The target, a CdiI immunity protein domain-containing protein from Belnapia: MAALYPHLAGFIQAWFHQDCDLDGDDAAIMAKVRQVTTPGERAVIAADIRRFLAGHRGSLADAAFLRHLEPDIDPSADGQPAAWLQEILRRLEES

The starting antibody Fv: VH: EVQLVQSGAEVKKPGSSVKVSCKASGGTLRYGSVSWVRQAPGQGLEWMGAIFPFRGTKNYAQKFQGRVTITADESTSTAYMELSSLRSEDTAVYYCARYRSRFTRFDYWGQGTLVTVSS VL: NFMLTQPHSVSESPGKTVTISCTRSSGSIGSSIVQWYQQRPGSAPTTVIYENNKRPSGVPDRFSGSIDSSSNSASLTISGLKTEDEADYYCQSRDRGTKEHIFGGGTKLTVL

The site is strongly acidic and spans two stretches of helix and loop, roughly Phe16 to Asp26 and Leu66 to Ala77. Binder residues carry H: or L: for the heavy or light chain and are numbered sequentially along each; target residues have no prefix. CDR-L3 faces the carboxylates from Asp19 to Asp23, CDR-H3 reaches Asp26, and CDR-H1 and CDR-H2 lie mostly along the second stretch. All structures and binding effects here come from computation, not experiment. Each round alters the parent, meaning the best design so far.

Round 1 makes the substitution H:R102N in CDR-H3, where the arginine lies against Phe16 and Cys20 and pairs with Asp26. The model suggests that this leaves affinity lower than before. The variant cannot be placed reliably, but a short, neutral amide would presumably give up both the reach and the salt bridge.

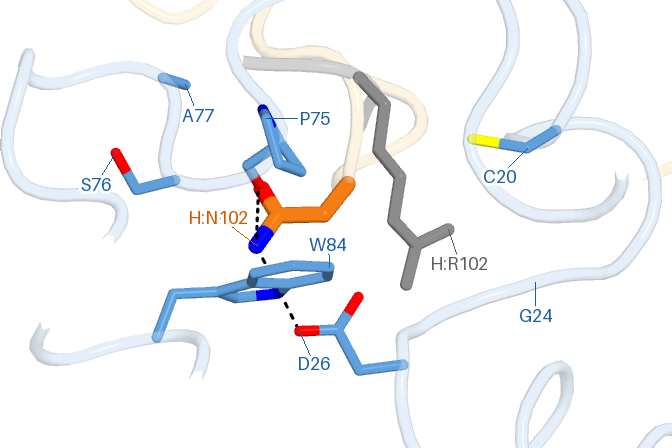
H:R102N near Cys20 and Asp26, with the old side chain gray, the new one orange and target residues blue. Here and below, any dashes link polar atoms that lie close in one sampled model; the description keeps to bonds found in a majority of the models.

Round 2 tries H:F52M in CDR-H2, replacing a ring that rests on Gln18 and Ile73. Predicted affinity seems lower than the parent's. No dependable pose emerges; flexible methionine may cover these residues less well than a flat, rigid ring.

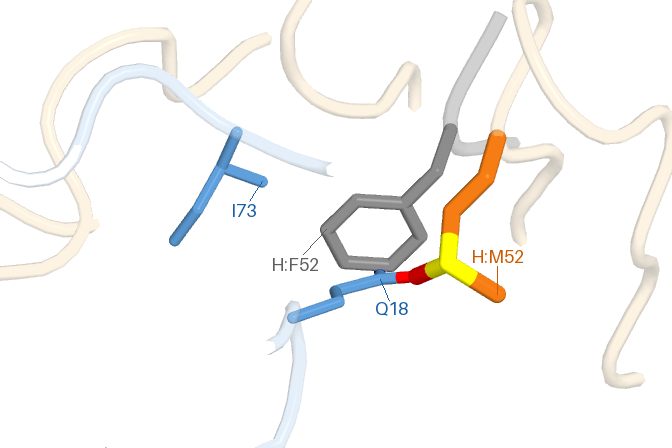
H:F52M beside Gln18 and Ile73.

In round 3, L:R94Q replaces a CDR-L3 arginine that bridges to Asp19 and Asp21 and leans on Leu22. Incorporating it is expected to reduce affinity. The new geometry is uncertain, though glutamine has no charge to offer the two carboxylates, which is a likely cost.

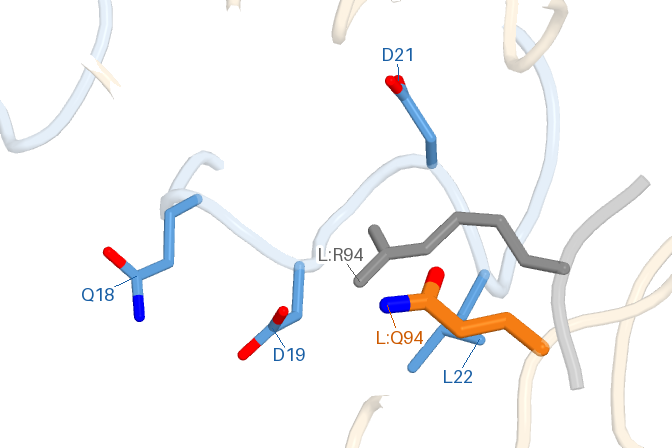
L:R94Q with Asp19, Asp21 and Leu22.

Round 4 brings H:G32N to a CDR-H1 glycine with no lasting target contact. Computed binding goes up relative to the parent, and the substitution is carried forward. The asparagine makes no lasting contact either, but H:Phe54 now meets Asp72, H:Arg102 meets Trp84, and H:Thr104 meets Asp21. The effect looks indirect, perhaps through restricting the loop's conformation.

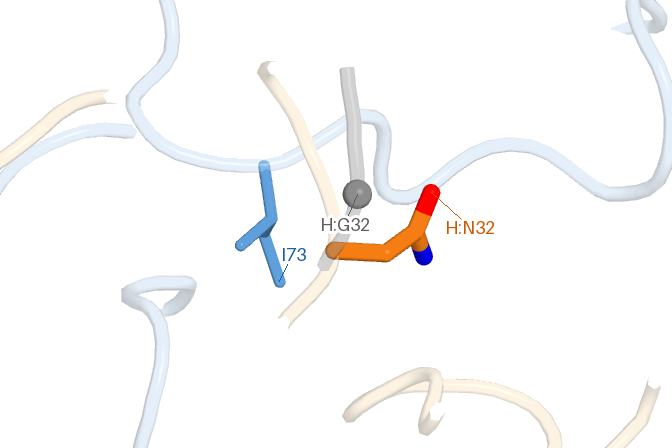
H:G32N shown with Ile73.

Round 5 tests L:R94Y, putting a phenol where the arginine engages Asp19, Asp21 and Leu22. In the prediction, this variant performs far worse than the parent. Its placement is unresolved, but a bulky neutral ring seems a poor partner for neighbouring aspartates.

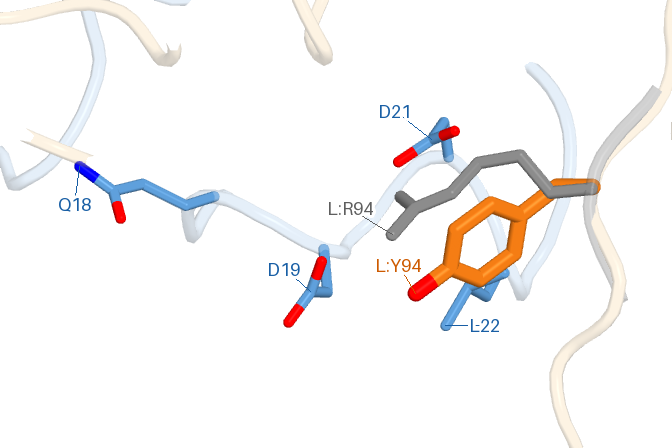
L:R94Y laid onto the parent's pose, near Asp19, Asp21 and Leu22.

Round 6, L:E51G, removes a CDR-L2 glutamate that touches Asp25 despite their like charges. The model suggests that affinity ends up lower. Glycine holds no steady contact with the target. Lost packing or a looser loop may outweigh any relief of repulsion, though the contacts do not settle this.

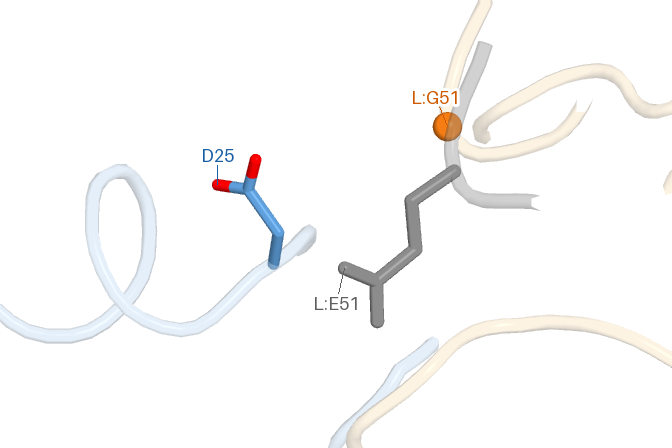
L:E51G beside Asp25.

Round 7 introduces H:R55V in CDR-H2, where the arginine forms a salt bridge with Asp72. The variant's modelled affinity appears far below the parent's. There is no trustworthy pose to inspect, but valine can neither reach as far nor complement the carboxylate, so the lost ion pair is the probable cause.

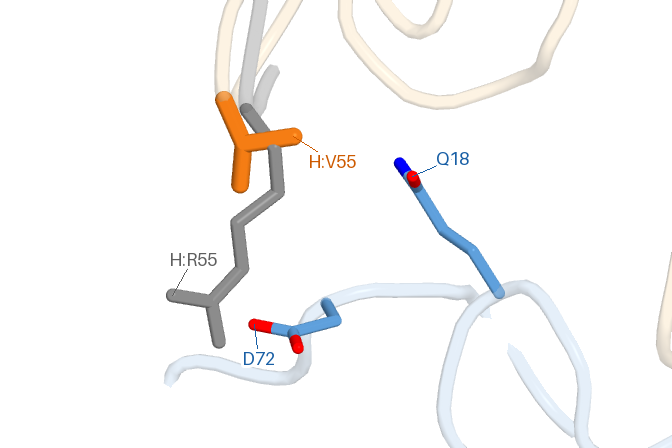
H:R55V superposed on the parent's pose, with Gln18 and Asp72.

Round 8 makes H:R100S in CDR-H3, at an arginine paired with Asp78. Incorporating serine is predicted to reduce affinity sharply. The bound arrangement is again unclear; this acidic edge of the site probably favors a long cationic side chain over a small hydroxyl.

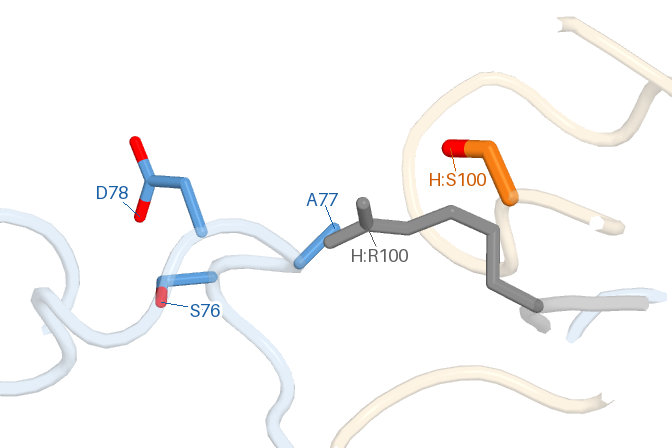
H:R100S near Ser76, Ala77 and Asp78.

In round 9, H:F103G strips CDR-H3 of a ring that sits against Ala77. Predicted binding rises, and this variant becomes the parent. Glycine itself keeps no regular contact. Elsewhere, H:Arg30 gains a hydrogen bond to the Asp72 backbone, H:Arg100 gains one to the Ala77 backbone, and H:Thr57 settles against Gln18, while packing is lost between H:Arg102 and Trp84 and between L:Glu51 and Asp25. Less bulk, or more backbone freedom, may let the heavy-chain loops seat better.

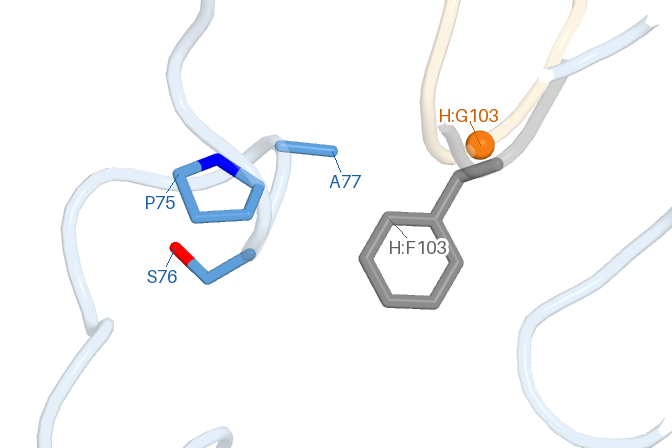
H:F103G with Pro75, Ser76 and Ala77.

Round 10 tries L:R94K, exchanging one cation for another against Asp19, Asp21 and Leu22. The variant performs far worse than the parent in the model. Lysine keeps both salt bridges and lies against Asp21 and Leu22, so the local contacts do not explain the drop. Across the interface, H:Arg30 loses its hydrogen bonds to the Pro71 and Asp72 backbone and H:Phe52 leaves Asp72, while H:Tyr31 bonds to Asp74 and H:Arg98 engages Ala77 and Asp78. Possibly the guanidinium's shape, beyond its charge, helps position the Fv.

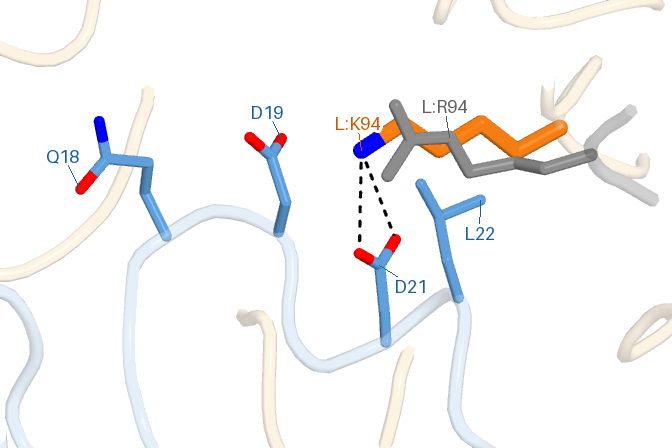
L:R94K among Asp19, Asp21 and Leu22.

Round 11 applies L:R94Y to the current parent, whose arginine still contacts Asp19, Asp21 and Leu22. The model suggests much lower affinity and offers no reliable pose. Taken with glutamine and lysine, this points to a preference for arginine itself.

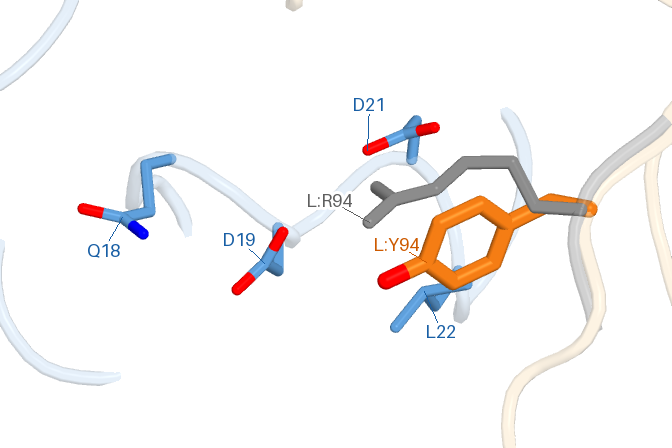
L:R94Y overlaid on the parent's pose, with Gln18, Asp19, Asp21 and Leu22.

Round 12 makes H:S101G, at a CDR-H3 serine that hydrogen-bonds to the Gln18 backbone. Computed affinity seems far lower than the parent's. Glycine only grazes Ala77, and the binder shifts: H:Tyr31 leaves Ile73 and picks up Ala77, Asp78 and Gly79, and H:Arg30 loses its bonds to Pro71 and Asp72. The serine plausibly holds the loop in register.

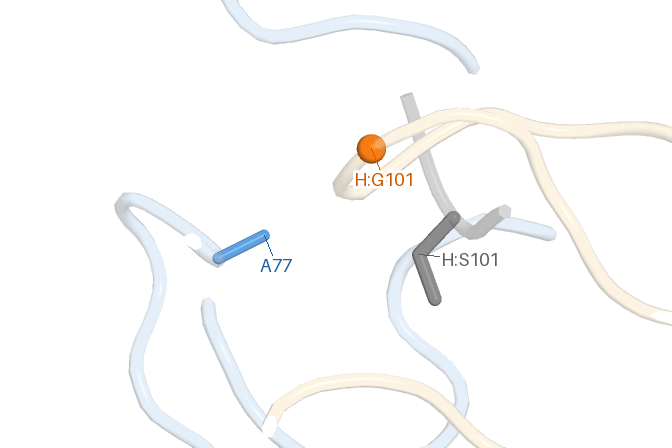
H:S101G near Ala77, with the parent laid onto the new pose.

In round 13, H:Y31W enlarges a CDR-H1 ring lying on Leu66, Ile73 and Asp74. Incorporating it is expected to leave affinity about the same, and the parent is kept. Tryptophan preserves those contacts and adds Pro71 and Asp72, while H:Thr57 loses its packing with Gln18. Either aromatic apparently serves, with no clear return on the extra coverage.

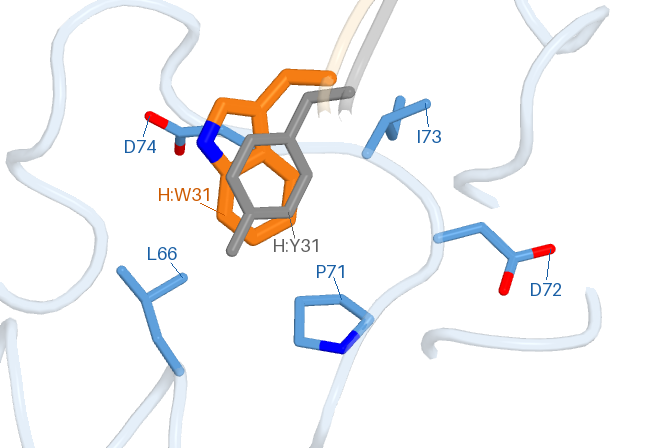
H:Y31W against Leu66 and the Pro71 to Asp74 segment.

Round 14 puts H:R102N into the current parent, where the arginine contacts Phe16, Cys20, Pro75 and Ala77, hydrogen-bonds to the Gly24 backbone and pairs with Asp26. The variant is predicted to perform far worse. Asparagine touches Ala77 and bonds to the Ser76 backbone, and the pose moves, bringing H:Arg55 against Glu70 to Asp72 while H:Arg30 loses its backbone partners and H:Tyr31 loses Ile73. Arginine probably ties the two stretches of the site together, across a gap too wide for asparagine.

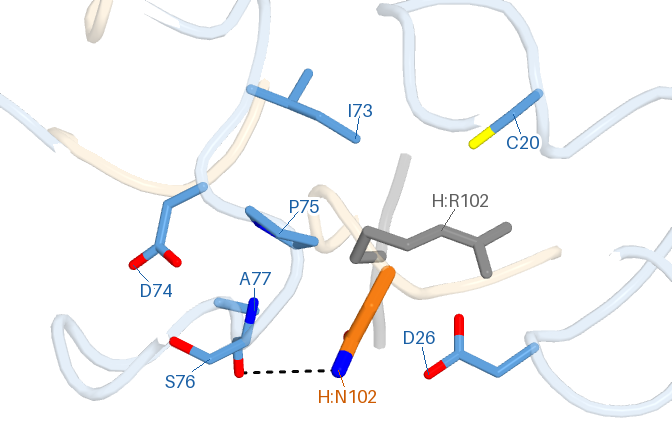
H:R102N with Cys20, Asp26, Pro75, Ser76 and Ala77.

Round 15 tries L:I33Y in CDR-L1, where isoleucine only brushes Asp21 and Gly24. Modelled binding is up against the parent, and the substitution is kept. Tyrosine lies on Gly24 and hydrogen-bonds to the Asp25 backbone. L:Glu51 is no longer close to the like charge of Asp25, although packing lapses between H:Thr57 and Gln18 and between H:Arg102 and Phe16. The gain likely comes from a longer side chain that can both cover the glycine and bond to the main chain beside it.

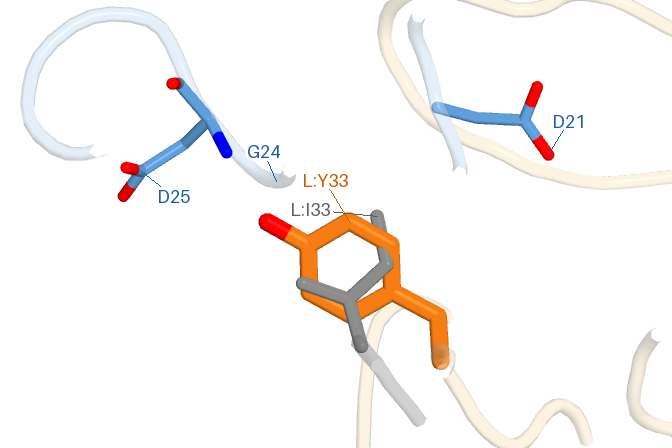
L:I33Y beside Asp21, Gly24 and Asp25.

The best design overall combines H:G32N, H:F103G and L:I33Y, and is predicted to bind far better than the start, with a confidently modelled interface.

Its sequence: VH: EVQLVQSGAEVKKPGSSVKVSCKASGGTLRYNSVSWVRQAPGQGLEWMGAIFPFRGTKNYAQKFQGRVTITADESTSTAYMELSSLRSEDTAVYYCARYRSRGTRFDYWGQGTLVTVSS VL: NFMLTQPHSVSESPGKTVTISCTRSSGSIGSSYVQWYQQRPGSAPTTVIYENNKRPSGVPDRFSGSIDSSSNSASLTISGLKTEDEADYYCQSRDRGTKEHIFGGGTKLTVL

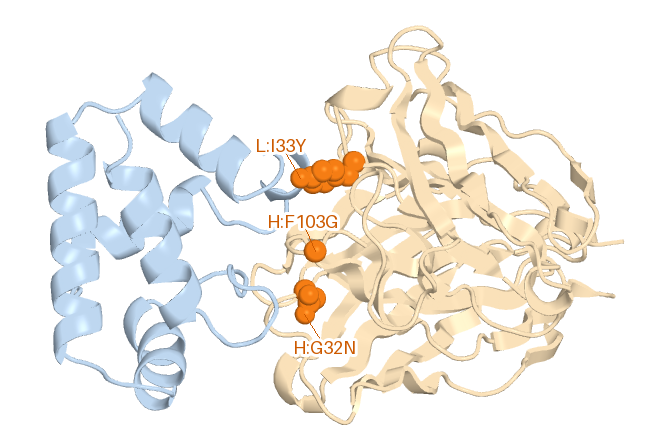
The final complex, with the target pale blue, the binder pale orange, and H:G32N, H:F103G and L:I33Y marked by orange spheres.

The predictions favor a binder that meets this target's aspartates with arginines: L:Arg94 at Asp19 and Asp21, H:Arg55 at Asp72, and H:Arg102 at Asp26, spanning both stretches. H:Arg100 is also preferred, although in the final model it bonds to the Ala77 backbone instead of pairing with Asp78. Every neutral replacement tried at these positions lowers predicted affinity, as does lysine in place of L:Arg94.

Around the charges, the models favor aromatic rings on Gln18 and Ile73 (H:Phe52), on Leu66 to Asp74 (H:Tyr31, or equally tryptophan) and over Gly24 (L:Tyr33), together with hydrogen bonds to the target's main chain, as from H:Ser101 and L:Tyr33. H:Asn32 and H:Gly103 seem to help by shaping the loops. The predictions argue against restoring the ring at H:Gly103, and against cutting H:Ser101 or L:Glu51 back to glycine, even when that glutamate sits beside a like charge.